# Substitutions in a minibinder against gluconokinase

The target is gluconokinase from Sphingomonadales: MTSAPLVVMGVSGSGKSTLAQALAARLGRRFVEGDACHPPANIVKMAAGVPLTDEDRRPFLDNVAASLCDPALGPAVASCSALKRSYRDRLRARCENLVFVLPYVLPDVLVARMQQRAHFMPLSLLADQLATLERPGNGERAIILDGTVTIARLVAEVESALATLDD

Starting binder: MPLSAEEFEKLQKEFGKELFKIYKKYKKGEMSSKEFYREVKRLFRELFGEGEDFYFDVMFDYYFN

Predicted structure:
Amino acid sequence: MTSAPLVVMGVSGSGKSTLAQALAARLGRRFVEGDACHPPANIVKMAAGVPLTDEDRRPFLDNVAASLCDPALGPAVASCSALKRSYRDRLRARCENLVFVLPYVLPDVLVARMQQRAHFMPLSLLADQLATLERPGNGERAIILDGTVTIARLVAEVESALATLDD
Amino acid sequence: MPLSAEEFEKLQKEFGKELFKIYKKYKKGEMSSKEFYREVKRLFRELFGEGEDFYFDVMFDYYFN
Repeated sequence: MTSAPLVVMGVSGSGKSTLAQALAARLGRRFVEGDACHPPANIVKMAAGVPLTDEDRRPFLDNVAASLCDPALGPAVASCSALKRSYRDRLRARCENLVFVLPYVLPDVLVARMQQRAHFMPLSLLADQLATLERPGNGERAIILDGTVTIARLVAEVESALATLDD
Repeated sequence: MPLSAEEFEKLQKEFGKELFKIYKKYKKGEMSSKEFYREVKRLFRELFGEGEDFYFDVMFDYYFN
């Protein structure tokens, strides 16, 4: 069985943490919560409403990669939005054979999902993330799925796609 | 009762103020970065309620990723 580390990426409300935890459990791997990898200074900055720079993100991304591909613990499944290709490139540079999984949801479906669970959430927050998202392109090791299907179906589809990538 | 957008913004500002107090303890060497993250999650739950983990995940994703 290929032990490719996985990052479940995507915007808020796309279900990436739920899917990452389900995949980790199904594959018998560790789950890494990417948000826990931020240096505390990043958390303070963002709580003060100050956007992170790419410089701020570099140590965060390095911490995610270190947790994801720890030689002593084996490959993990992480949740990390990883919205820009440059962020994904940095993770791949530090973590061989990394595969990104994107449970893609159309914007209007995502808005409806958010309103069902957190209807007061400003749409501007979601719009900023959607504008930032650079979907994995040709040549990236990535699995893009219909994020509106059940978690069980998504897990099965990821497993099938991983078997194909191994070959 | 669901929070209004105005109530949420008010609590979000309070979260930032209290977070900075926890950060000062971290800077003094009184806690590790892992302990800091756990204290931040505890603060969030205290302000927004134990059943609001969904809000934490959405807001954390917005601010930190």

All structures and outcomes here are computed predictions, not laboratory measurements.

## Trial 1: glycine in place of Phe64

What does removing this side chain from the binder's third helix do?

Predicted affinity increases greatly, making this the running best. The starting binder has no reliable placement, whereas Gly64 forms a backbone hydrogen bond with target Arg57. Phenylalanine may be too bulky here.

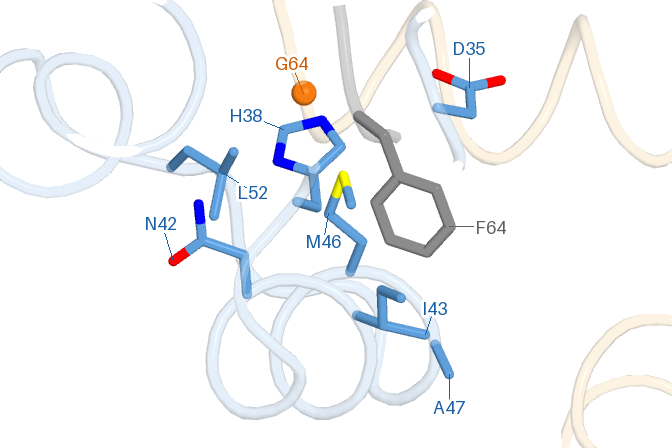
Glycine (orange) in place of Phe64 (gray), with target residues in blue, including Met46 and Leu52. Only one of the repeated predictions is pictured each time, with dashes for its possible hydrogen bonds; the text follows the consensus of the predictions, so the two can differ.

## Trial 2: isoleucine in place of Leu3 and Phe60, methionine in place of Leu19

How do these swaps in the opening loop, third helix and first helix fare?

They are predicted to impair binding and are dropped. Ile3 gains packing against target Phe120, and Ile60 against Asp35, but binder positions 19, 40 and 60 all lose target Ile43. Uncovering that hydrophobic residue may be the cost.

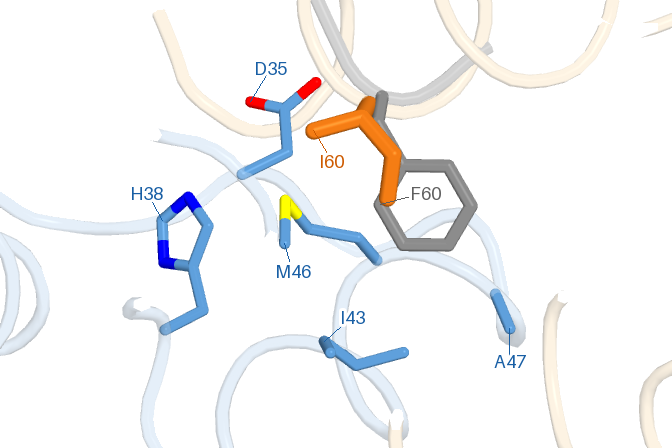
Isoleucine in place of Phe60, with target Asp35, Ile43 and Met46.

## Trial 3: leucine in place of Tyr63

Does this third-helix position need a ring?

Leucine is predicted to be tolerated, though tyrosine stays. Leu63 loses target Val50 but keeps Met46, Gly49, Pro51 and the backbone hydrogen bond to Leu52, which apparently suffices.

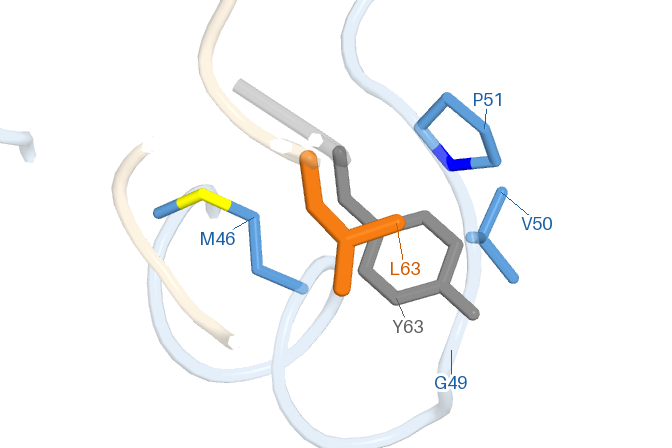
Leucine in place of Tyr63, with target Met46, Val50 and Pro51.

## Trial 4: tyrosine in place of Phe54

What does a hydroxyl on this third-helix ring change?

Predicted affinity holds steady, and phenylalanine remains. Both rings meet target Arg117 and Ala118. Tyrosine adds Met114, perhaps offset as binder Ala5 and Phe8 lose target Phe120 and Met121.

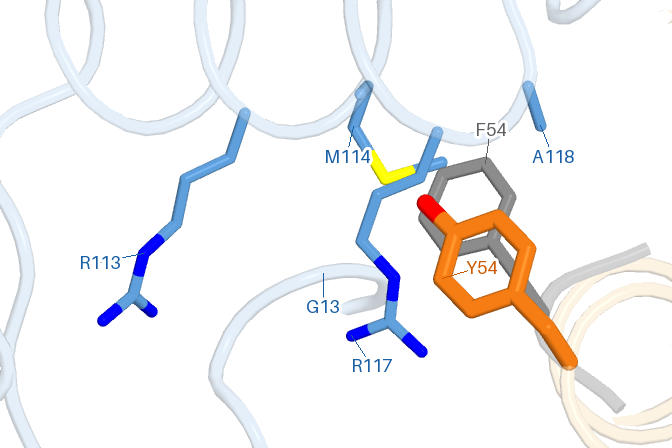
Tyrosine in place of Phe54, with target Met114, Arg117 and Ala118.

## Trial 5: asparagine in place of Gly16

What happens when this first-helix position gains a side chain?

The binder is predicted to bind more tightly and becomes the running best. Glycine only grazes target Ala47, while asparagine rests against it and hydrogen-bonds to its backbone, the likely source of the gain.

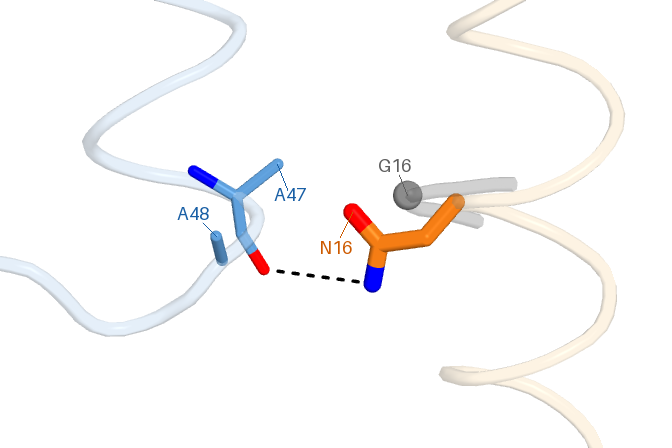
Asparagine in place of Gly16, with target Ala47 and Ala48.

## Trial 6: isoleucine in place of Phe8

Can a branched side chain replace this first-helix ring?

The substitution is expected to hurt and is discarded. Both residues touch target Phe120, although a ring may fit it better. Elsewhere, binder Tyr37, Phe60 and Tyr62 lose target Ile43, Ala47 and Ser12, respectively.

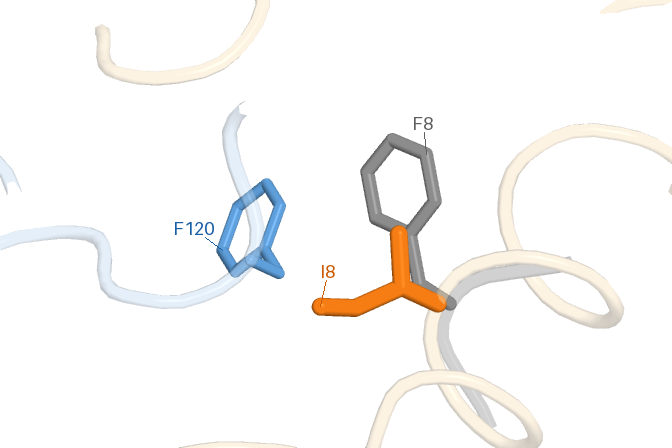
Isoleucine in place of Phe8, with target Phe120.

## Trial 7: isoleucine in place of Phe8, aspartate in place of Asn16, phenylalanine in place of Tyr62

How do these first- and third-helix substitutions combine?

Predicted affinity decreases sharply, so none is kept. Aspartate lacks asparagine's hydrogen-bond donor and loses the bond to target Ala47. Phe62 gives up target Ser12, Met114 and Leu126. Either could add to the cost of Ile8.

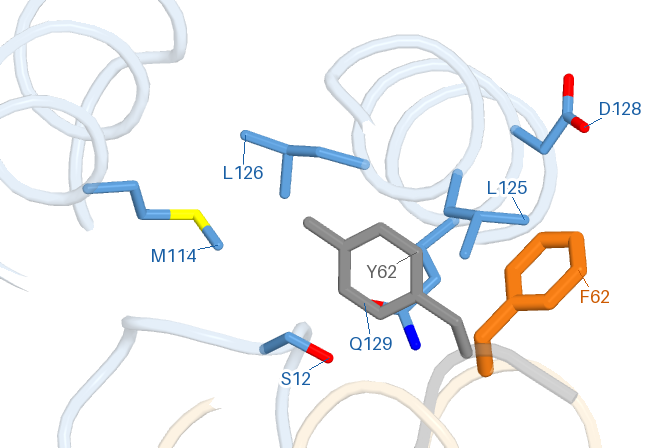
Phenylalanine in place of Tyr62, with target Ser12, Met114 and Leu126.

## Trial 8: methionine in place of Phe36, leucine in place of Asp57, threonine in place of Tyr62

What follows from altering the second and third helices together?

The set is predicted to be severely damaging and is dropped. Met36 retains target Pro40 and Ile43, and Leu57 removes a negative charge near Glu33 and Asp35. Thr62 hydrogen-bonds to target Leu125 and Gln129 but loses Ser12, Met114 and Leu126, while binder Asn16 leaves Ala47. These losses plausibly outweigh the gains.

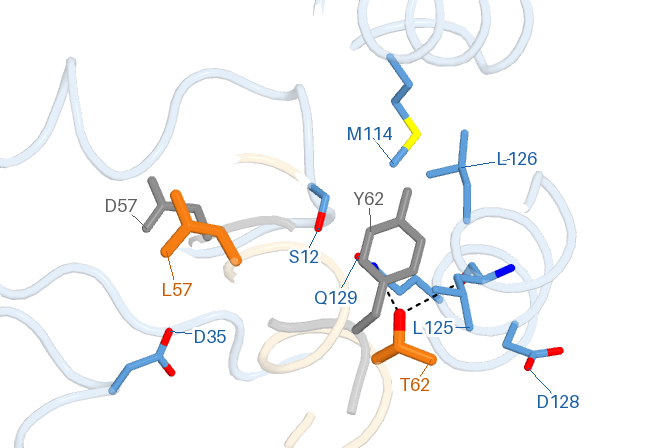
Threonine in place of Tyr62 and leucine in place of Asp57, with target Asp35, Leu125 and Gln129.

## Trial 9: valine in place of Phe36, leucine in place of Tyr63, lysine in place of Asn65

What if the second helix, third helix and tail all change?

The binder is predicted to bind far more weakly and is set aside. No reliable placement remains. Previously, Phe36 covered target Pro40 and Ile43, and Asn65 hydrogen-bonded to Arg57, Tyr87 and Gln129. Leu63 alone was tolerated earlier, so suspicion falls on Val36, Lys65 or the combination.

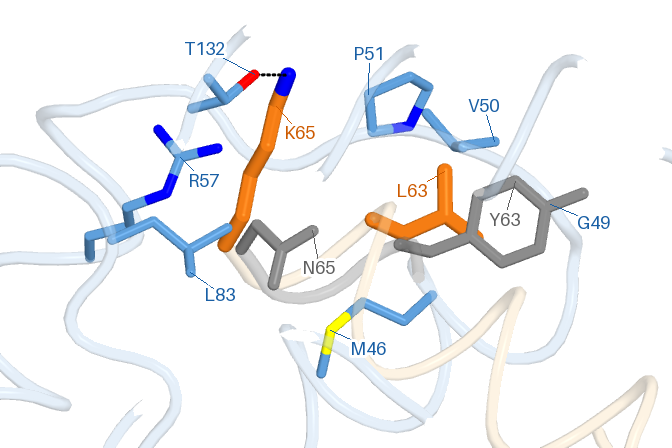
Leucine in place of Tyr63 and lysine in place of Asn65, with target Pro51, Arg57 and Leu83.

## Trial 10: isoleucine in place of Val58

Does an extra carbon matter at this third-helix position?

Predicted affinity is essentially unchanged, and valine stays. Both hydrophobic side chains lie against target Met121, and the larger finds no new partner.

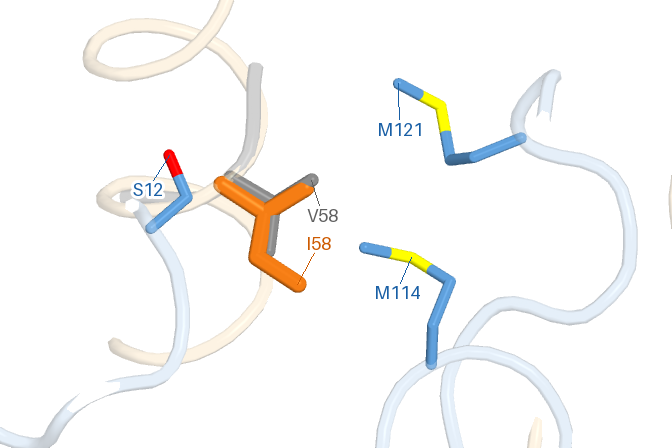
Isoleucine in place of Val58, with target Met114 and Met121.

## Trial 11: histidine in place of Phe54

How does a smaller, more polar ring fare in the third helix?

It is predicted to impair binding and is not kept. Histidine still touches target Arg117, so that contact does not explain the decline. Since tyrosine was tolerated, the site may prefer a larger, more hydrophobic ring.

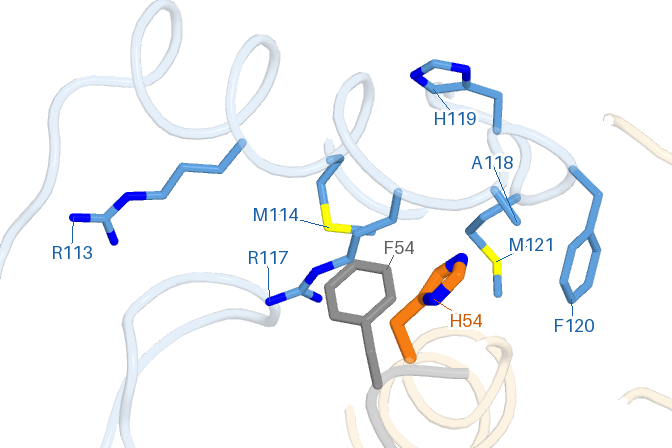
Histidine in place of Phe54, with target Arg117 and Ala118.

## Trial 12: histidine in place of Tyr37, valine in place of Tyr62, leucine in place of Asn65

What do these second-helix, third-helix and tail substitutions do?

Predicted affinity decreases, and the running best stands. His37 trades a hydrogen bond to target Glu33 for bonds to the Ala36 and His38 backbone. Val62 keeps only target Leu125, and Leu65 loses hydrogen bonds to Tyr87 and Gln129. Any of these could contribute.

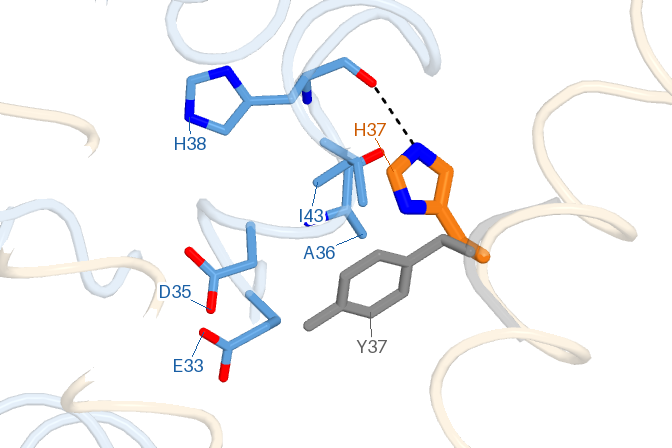
Histidine in place of Tyr37, with target Glu33, Ala36 and His38.

## Trial 13: lysine in place of Ala5, tyrosine in place of Phe8, leucine in place of Phe60

How does the binder respond to these first- and third-helix changes?

They are predicted to be advantageous, and all enter the running best. Lys5 packs against target Phe120, which alanine scarcely reached, and Tyr8 adds Met121. Leu60 keeps target Met46 but exchanges Ile43 and Ala47 for Asp35, while binder Gln12 and Met59 pick up Ala47. Fuller coverage around target Phe120 may help, but no substitution is isolated.

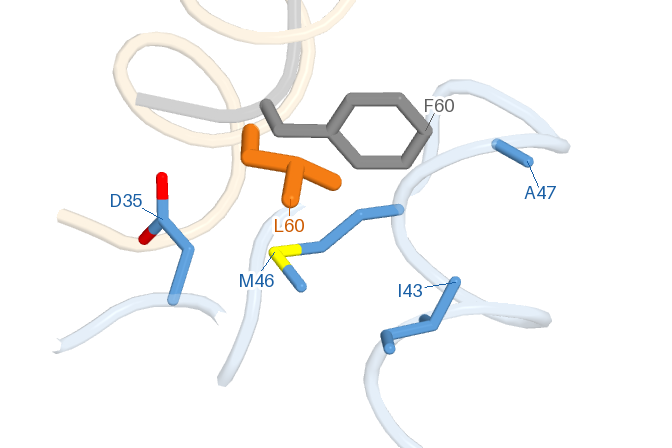
Leucine in place of Phe60, with target Asp35, Ile43 and Met46.

## Trial 14: methionine in place of Gly64

Does a flexible side chain suit the end of the third helix?

The binder is predicted to bind more weakly, so glycine stays. Met64 keeps the backbone bond to target Arg57 and adds His38, Met46 and the target's Phe60, yet binder Asp61 loses packing against target Ser12. As with phenylalanine, bulk may disturb the fit.

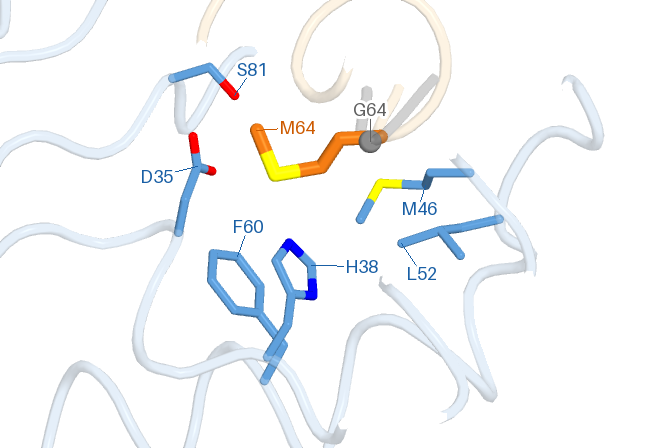
Methionine in place of Gly64, with target His38, Met46 and Phe60.

## Trial 15: alanine in place of Val40, leucine in place of Tyr55 and Tyr62

What comes of smaller side chains in the second and third helices?

Together they are expected to help, giving a new running best. Ala40 gives up a marginal contact with target Ile43, and Leu55 keeps Phe120 while losing Arg117 and Ala118. Leu62 loses target Gln129 but, unlike earlier replacements, retains Ser12, Met114, Met121, Leu125 and Leu126. Binder Asp61 moves clear of the like-charged target Asp35 and hydrogen-bonds to Ser81. The helix may sit better, though credit cannot be divided.

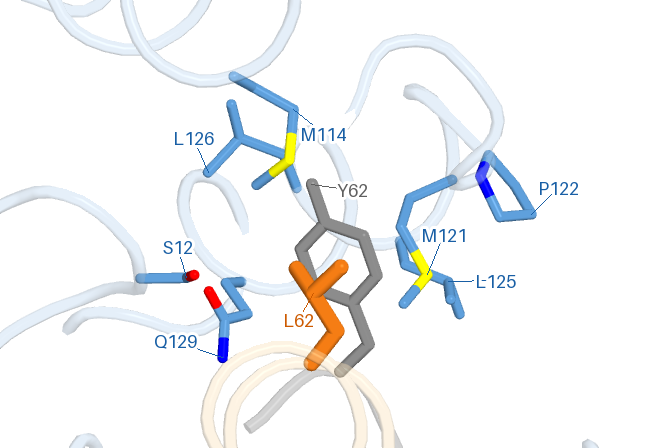
Leucine in place of Tyr62, with target Met114, Met121 and Leu125.

## Trial 16: leucine in place of Phe15

Can leucine stand in for this first-helix ring?

Predicted affinity decreases, and phenylalanine is retained. The ring lies against target Ala47, which the shorter leucine only brushes. Binder Lys5 and Tyr37 also lose target Phe120 and Glu33, suggesting a wider shift.

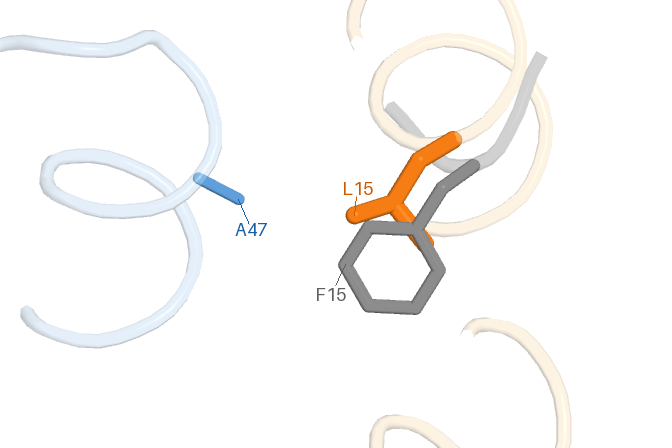
Leucine in place of Phe15, with target Ala47.

## What the predictions favor

The overall best comes from trial 15 and is predicted to bind far more tightly than the start: MPLSKEEYEKLQKEFNKELFKIYKKYKKGEMSSKEFYREAKRLFRELFGEGEDFLFDVMLDLYGN

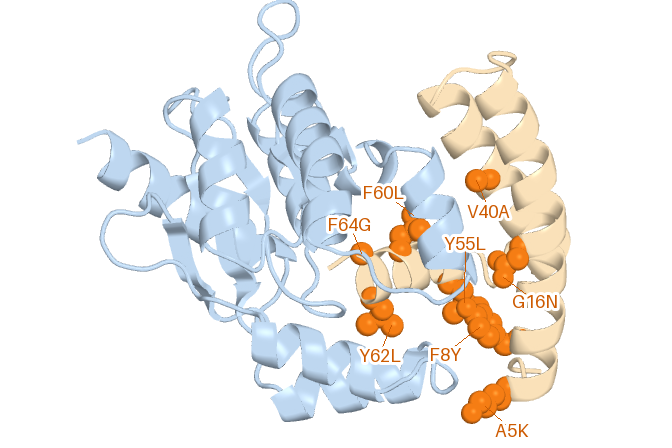
The final complex, with the target pale blue, the binder pale orange and substituted side chains as orange spheres.

The predictions favor glycine at binder position 64, whose backbone bonds to target Arg57. Around target Ala47, they favor a large ring at binder position 15 and a hydrogen-bond donor at 16. An aromatic residue at 8 suits target Phe120, and phenylalanine or tyrosine at 54 suits Arg117. Positions 58 and 63 accept alternative hydrophobic residues.

With less certainty, they favor leucine at 62 against target Met114, Met121, Leu125 and Leu126, Phe36 against Pro40 and Ile43, and hydrogen bonding from Tyr37 to target Glu33 and from Asn65 to Gln129. Binder Asp61, never varied, forms a salt bridge with target Lys16.

The computed results argue against bulk at 64, isoleucine at 8, leucine at 15, histidine at 54 and, tentatively, short side chains at 62.